Side-chain replacements in a minibinder against an acyl dehydratase

The starting design is a 70-residue minibinder that sets a strand and three helices against an acyl dehydratase from Actinomycetes.

Target sequence: MGITRTATHTFSSEQIDVCARLTGDLGAHHMGGHGDRRMAQGALTLTAVPLLAEPGVHMRKLSFTFLAPVFAGDTVTATVSVQEAEQAPDVPDGHVVLDCEVRVAGDDGAPVLAGTGVAELPRELFAELTREGS

Starting design: PLITVELDRADEGLSEEEKRRRREAKQELDRRLREETDDPEQIRRLGQIMAVATGYDGMRRINDANDAYN

Structure prediction before any mutation:
């Protein structure tokens, strides 16, 4: 059985601006003809996902589908379910490989993004992340 | 209707030149990200996503898929 992590994240216009400049995605819906209704980039939405943005985690693969837009000021809930992969090639000593399932939902529960991934990380780091420390 | 994005960051099958380009792209990403924000959490989160996406090309594919759907 797997381990599940949940996190919430609120997107700001500043985050959208940074992502737009870094990726060159400067479409009007991101840069805001009306700043109040600026849509977050897909890459920015992924930053809400726990484990994906943790130092030391190496994502071998990530596959996902966008299901709804997210705007500045919106809060999402991201859930990652992980379990050790049964067979994985080239696993470094002291590392584990995890099969991951990712879901991001709006505060009304509507799905925003869903996906799967394969992560690799030191076993000590995985143990640390699963303990839900203070 | 739904557009699936698949990213693969493994070095499997890459030439030494391609591996070098990935390392250089990561350094450039980190530099540009730090120019855009001072927020340590934003640097960490966006930096990790950009590394998964293998730099700007992958980030662009992710954003284009989102834009096409929405």
């Amino acid at each position: 059985m797997g381990i599940t992590r949940t996190a919430t994240h609120t997107f700001s216009s500043e985050q959208i601006d940074v992502c737009a400049r870094l990726t060159g995605d400067l479409g009007a819906h991101h840069m805001g003809g009306h700043g109040d209704r600026r849509m977050a980039q897909g890459a920015l939405t992924l930053t809400a996902v726990p484990l994906l943005a943790e130092p030391g985690v190496h994502m071998r693969k990530l596959s996902f589908t966008f299901l709804a837009p997210v705007f500045a000021g919106d809060t999402v809930t991201a859930t990652v379910s992980v379990q050790e992969a049964e067979q994985a090639p080239d696993v470094p000593d002291g590392h584990v490989v995890l099969d991951c399932e990712v879901r991001v939902a709006g505060d009304d529960g509507a799905p925003v993004l869903a996906g799967t991934g394969v992560a690799e990380l030191p076993r000590e780091l995985f143990a640390e992340l699963t303990r839900e420390g203070s | 209707p739904l557009i699936t994005v698949e990213l693969d960051r493994a070095d499997e099958g890459l030439s030494e030149e391609e591996k070098r380009r990935r390392r250089e792209a990561k350094q450039e990403l980190d530099r540009r990200l730090r120019e855009e924000t001072d927020d340590p959490e934003q640097i960490r989160r966006l930096g990790q996503i950009m590394a998964v996406a293998t730099g700007y090309d992958g980030m662009r594919r992710i954003n284009d898929a989102n834009d096409a759907y929405n």

The binder's strand lies beside the target strand bearing Lys61 and Phe64. Its first helix meets target Val18, Arg21 and Leu22, its second crosses Leu46 and Thr47, and its third rests on Gly42, Ala43 and Phe66. All structures and binding changes described here are computed, not measured. Each round makes one replacement in the parent sequence, the best design up to that point.

In round 1, given I62E, predicted binding to the target drops. Binder Ile62, on the third helix, sits among target Gly42, Ala43, Leu46, Phe64 and Phe66, whereas the glutamate variant cannot be placed reliably. The likely cost is burying a charge in nonpolar surroundings, and isoleucine stays.

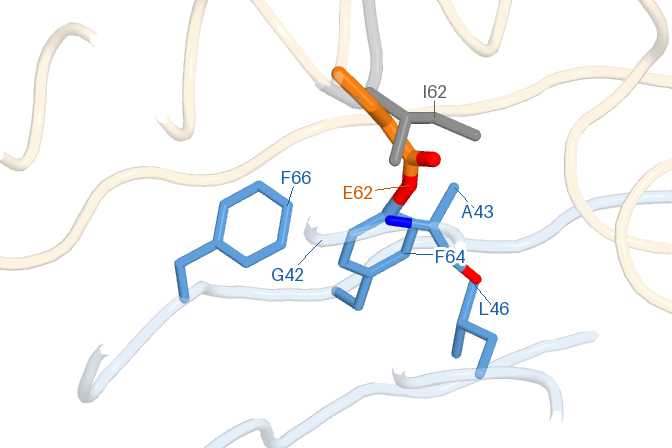
I62E, with the old side chain in gray, the new in orange, and target Gly42, Ala43, Leu46, Phe64 and Phe66 in blue. Dashes in these pictures mark polar contacts in a single prediction; the text follows the consensus of the predictions, so the two can differ.

With L7Q in place in round 2, the target is predicted to be engaged about as well as by the parent sequence. Binder Leu7 only grazes the target strand. Glutamine lies against target His58 and pairs its backbone with Arg60, but binder Val5 leaves target Phe64 as Ile3 takes its place. Gains and losses appear to cancel, and leucine remains.

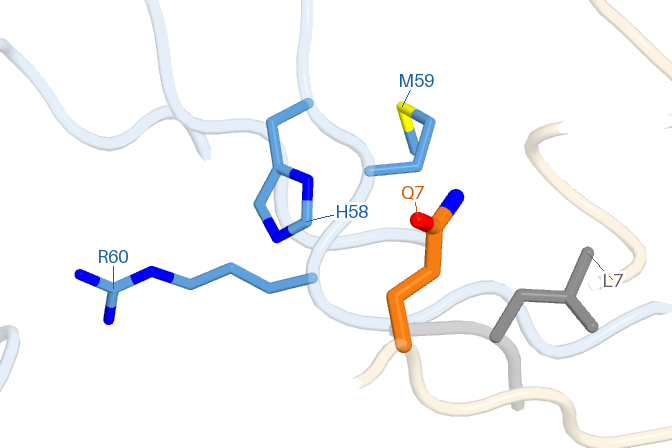
L7Q near target His58, Met59 and Arg60, with the old binder laid onto the new pose.

Against the parent sequence, the N70L variant of round 3 roughly ties on predicted affinity. The binder's terminal asparagine touches target Met39, Ala68 and Pro69, while leucine reaches only Met39. Contacts at this chain end seem to count for little, and the replacement is set aside.

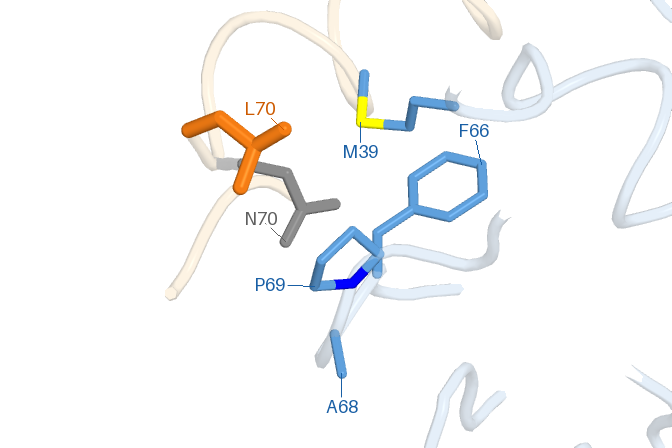
N70L beside target Met39, Phe66, Ala68 and Pro69.

In round 4, the model estimates that L29F boosts binding greatly. Leu29, on the binder's first helix, has no lasting contact with the target, but phenylalanine reaches target Leu22. Binder Arg32 also settles against that leucine, while Met50 withdraws from it. The larger ring plausibly covers nonpolar surface that the smaller side chain cannot reach. This variant becomes the parent sequence.

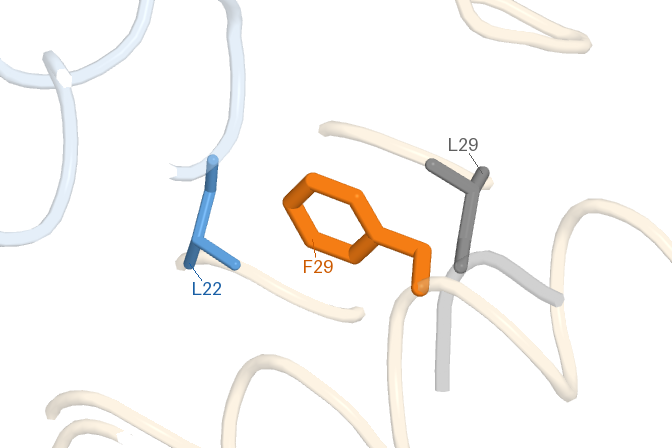
L29F beside target Leu22.

Should I49V be made, as in round 5, recognition of the target is expected to improve. On the second helix, valine keeps the isoleucine's contacts with target Ala43 and Leu46 and gives up Thr47. Along the strand, binder Leu7 now meets target Phe64, and binder Asp8 forms a salt bridge with target Lys61. Removing a methyl group may let the whole binder seat more comfortably. The replacement is carried forward.

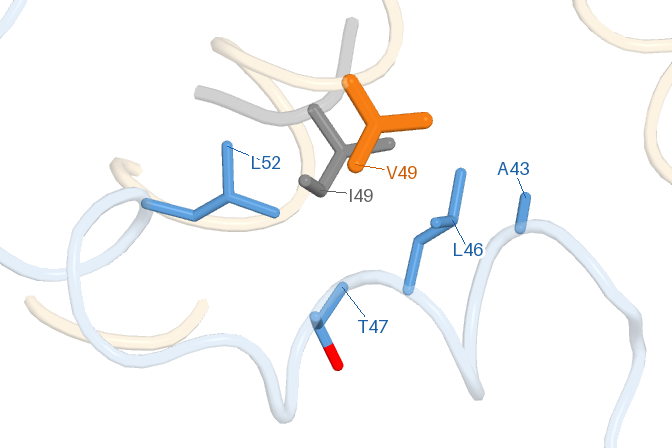
I49V among target Ala43, Leu46, Thr47 and Leu52.

In round 6, given L7E, modelled binding drops sharply. In this parent sequence, binder Leu7 rests on target Phe64 and shares a backbone hydrogen bond with Leu62. Glutamate bonds instead to target His58 and Arg60, the pose shifts, and neighboring strand hydrogen bonds break. Glutamine's earlier tolerance suggests that either the charge or the leucine's now closer fit makes the difference. Leucine is retained.

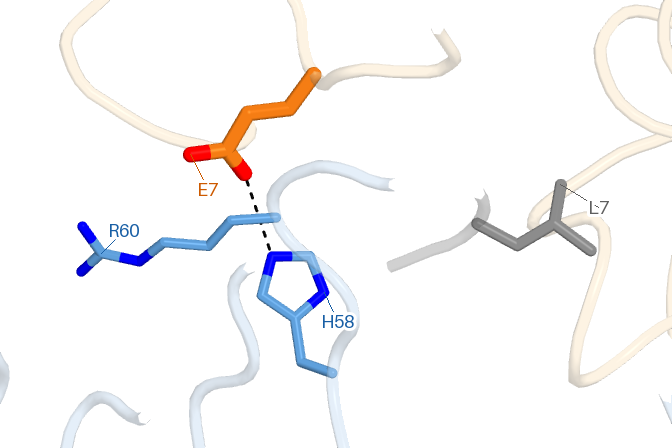
L7E near target His58 and Arg60, with the old binder laid onto the new pose.

With L2F in place in round 7, predicted engagement about matches that of the parent sequence. Either side chain, on the binder's opening loop, lies against target Thr65 and Leu67. The ring apparently finds no further useful surface and is not adopted.

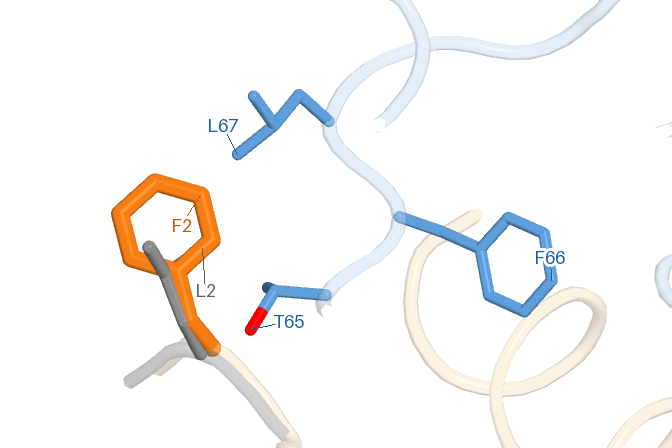
L2F beside target Thr65, Phe66 and Leu67.

The Y69F variant of round 8 roughly ties with the parent sequence on computed affinity. Binder Tyr69 contacts target Phe66 and Leu67 and hydrogen-bonds to the Leu67 backbone. Phenylalanine loses that bond, keeps the packing and adds Ala68. The hydroxyl therefore looks dispensable, though the parent sequence is unchanged.

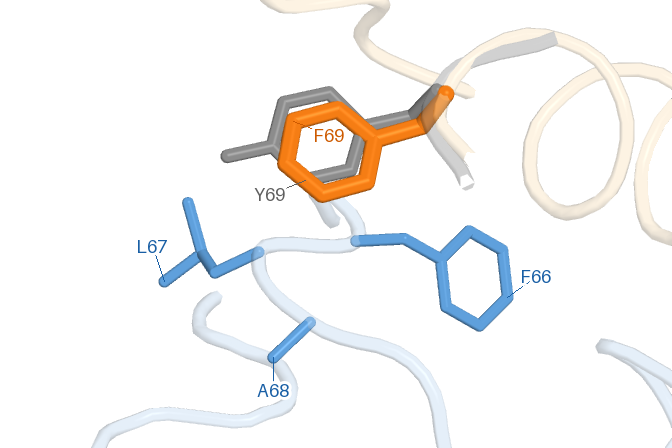
Y69F beside target Phe66, Leu67 and Ala68.

In round 9, the model estimates that F29E diminishes binding severely. The ring that covers target Leu22 is gone, and no dependable pose emerges. A carboxylate is a poor partner for a leucine side chain, so the series suggests that binder position 29 needs both reach and nonpolar character. Phenylalanine stays.

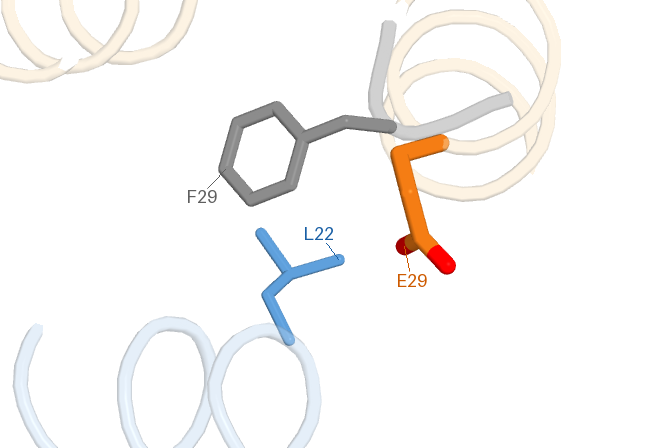
F29E near target Leu22, with the variant laid onto the earlier design's pose.

Should Q48Y be made, as in round 10, recognition is predicted to deteriorate markedly. Binder Gln48 fits against target Leu52 and Met59 and hydrogen-bonds to the backbones of Val57 and Met59. Tyrosine touches only Ala53, and the binder's strand changes its pairing. A slim amide probably satisfies backbone groups that a bulky ring cannot, and glutamine is kept.

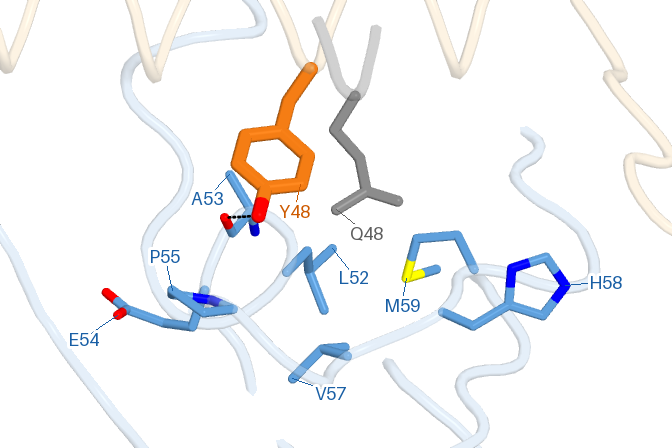
Q48Y among target Leu52, Ala53, Val57 and Met59.

In round 11, given L33Y, predicted binding falls. Tyrosine keeps the leucine's contact with target Leu22 and adds Val18, but binder Glu36, a helical turn away, loses its packing against target Arg21 and Leu22. The added bulk may crowd this neighbor, and the replacement is dropped.

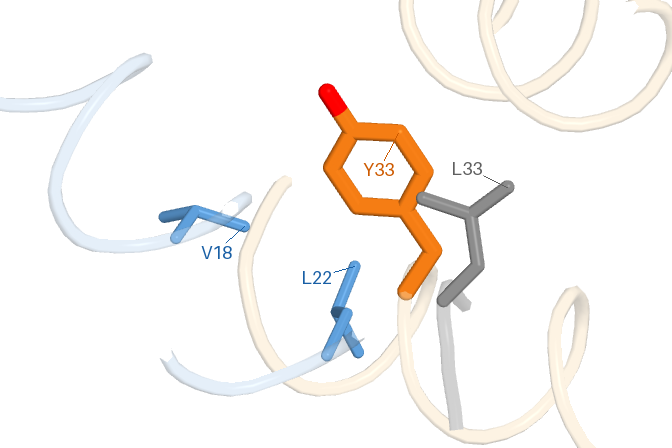
L33Y beside target Val18 and Leu22.

With Y69L in place in round 12, the target is predicted to be engaged better than by the parent sequence. Leucine gives up the tyrosine's hydrogen bond but contacts target Phe66, Leu67, Ala68 and Pro69, while binder Asn70 releases target Met39 and Ala68. Since phenylalanine only ties, the benefit probably comes from the branched shape more than from losing the hydroxyl. Y69L joins the parent sequence.

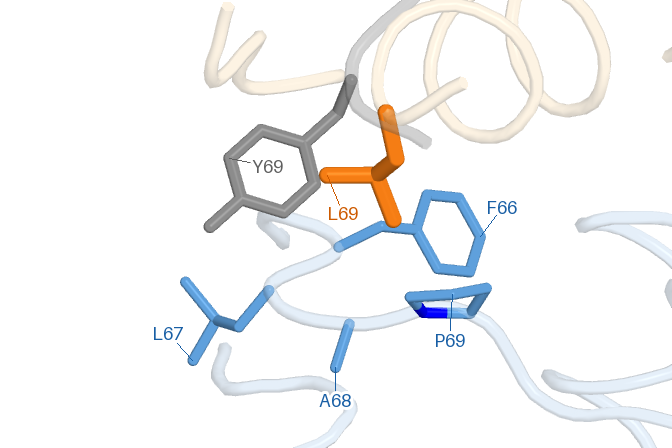
Y69L beside target Phe66, Leu67, Ala68 and Pro69.

Against this parent sequence, the R32F variant of round 13 loses heavily on predicted affinity. Binder Arg32 lies along target Leu22 and hydrogen-bonds to the backbones of Arg21 and Leu22. Phenylalanine has no donor for those carbonyls and merely brushes Leu22, which likely explains the loss. Arginine remains.

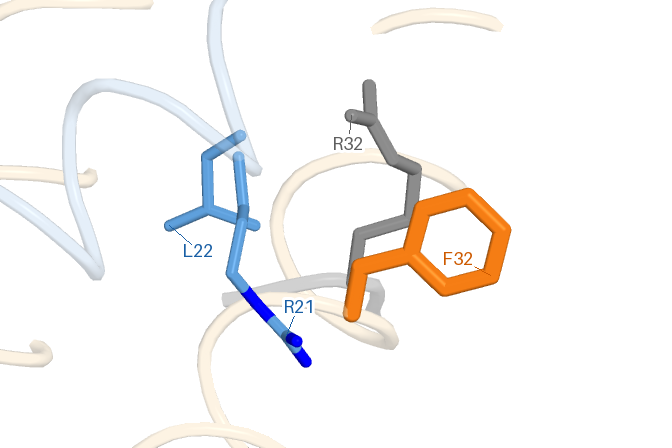
R32F beside target Arg21 and Leu22.

In round 14, the model estimates that L46P weakens binding greatly. Binder Leu46 touches target Thr47, and proline keeps that contact and adds Leu52. Yet the pose moves, and the binder's strand loses its original bonds to target Phe64 and Thr65. Proline, lacking a backbone amide hydrogen, probably distorts the second helix. It is not retained.

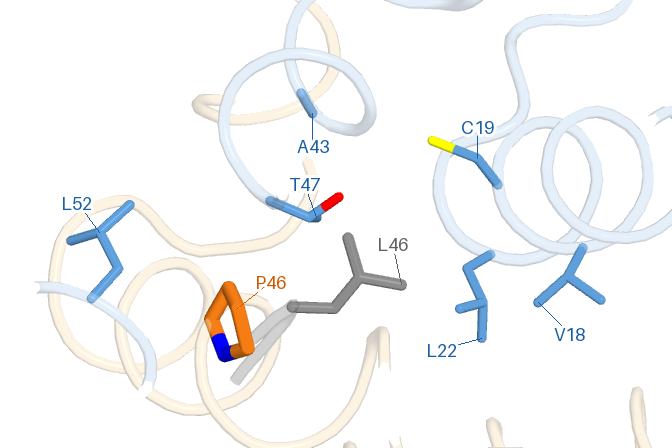
L46P among target Val18, Leu22, Ala43, Thr47 and Leu52.

Should V5R be made, as in round 15, recognition is expected to deteriorate steeply. Binder Val5 meets target Phe64 through both packing and a backbone hydrogen bond, whereas arginine finds no stable partner. The binder shifts, and its Thr4, Leu7 and Asp8 lose contacts with the target strand. A compact, strand-favoring residue seems to hold this pairing in register, and valine stays.

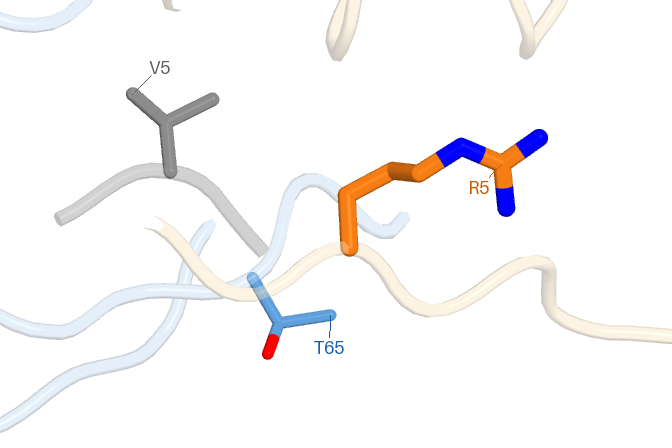
V5R near target Thr65, with the old binder laid onto the new pose.

In round 16, given E36Y, computed binding stays about level. Both side chains lie against target Val18, Arg21 and Leu22, but only glutamate forms a salt bridge with Arg21. Either that bridge is worth little or the ring's packing makes up for it. The parent sequence stands.

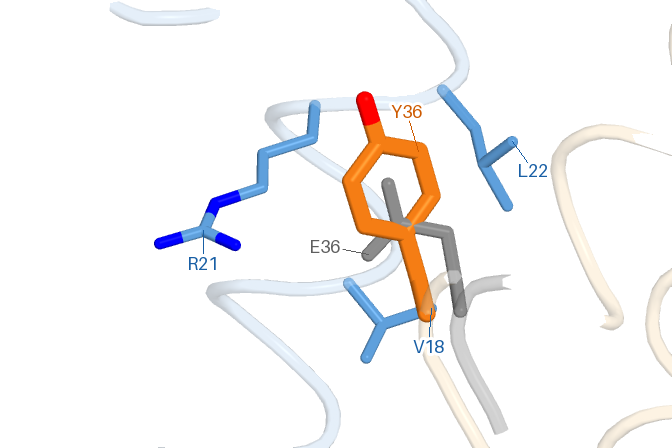
E36Y beside target Val18, Arg21 and Leu22.

The best design overall is that of round 12, which carries L29F, I49V and Y69L and is predicted to bind far better than the starting design.

Final design: PLITVELDRADEGLSEEEKRRRREAKQEFDRRLREETDDPEQIRRLGQVMAVATGYDGMRRINDANDALN

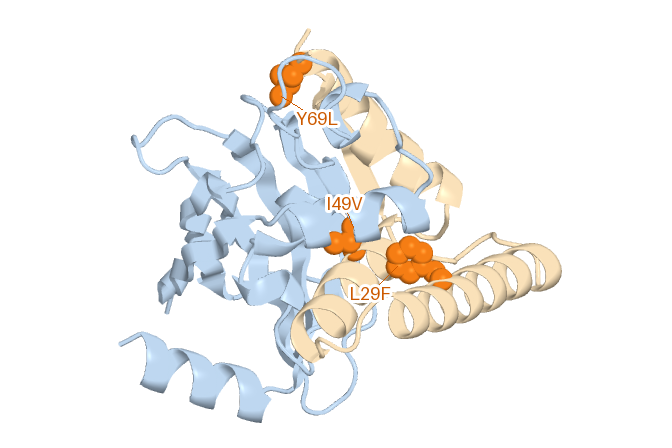
The final complex, with the target in pale blue, the binder in pale orange, and side chains that differ from the start as orange spheres.

The predictions favor a binder that covers this target's nonpolar patches with side chains of matched size: phenylalanine at position 29 over target Leu22, valine at 49 against Ala43 and Leu46, isoleucine at 62 beside Phe64 and Phe66, and leucine at 69 along Phe66 to Pro69. They also favor hydrogen bonds to the target's backbone, from the side chains of binder Arg32 and Gln48 and from a paired strand bearing nonpolar Val5 and Leu7. Binder positions 2, 36 and 70 tolerate the replacements tried. The predictions weigh against charge at binder positions 5, 7, 29 and 62, aromatic rings at 32, 33 and 48, and proline within the second helix.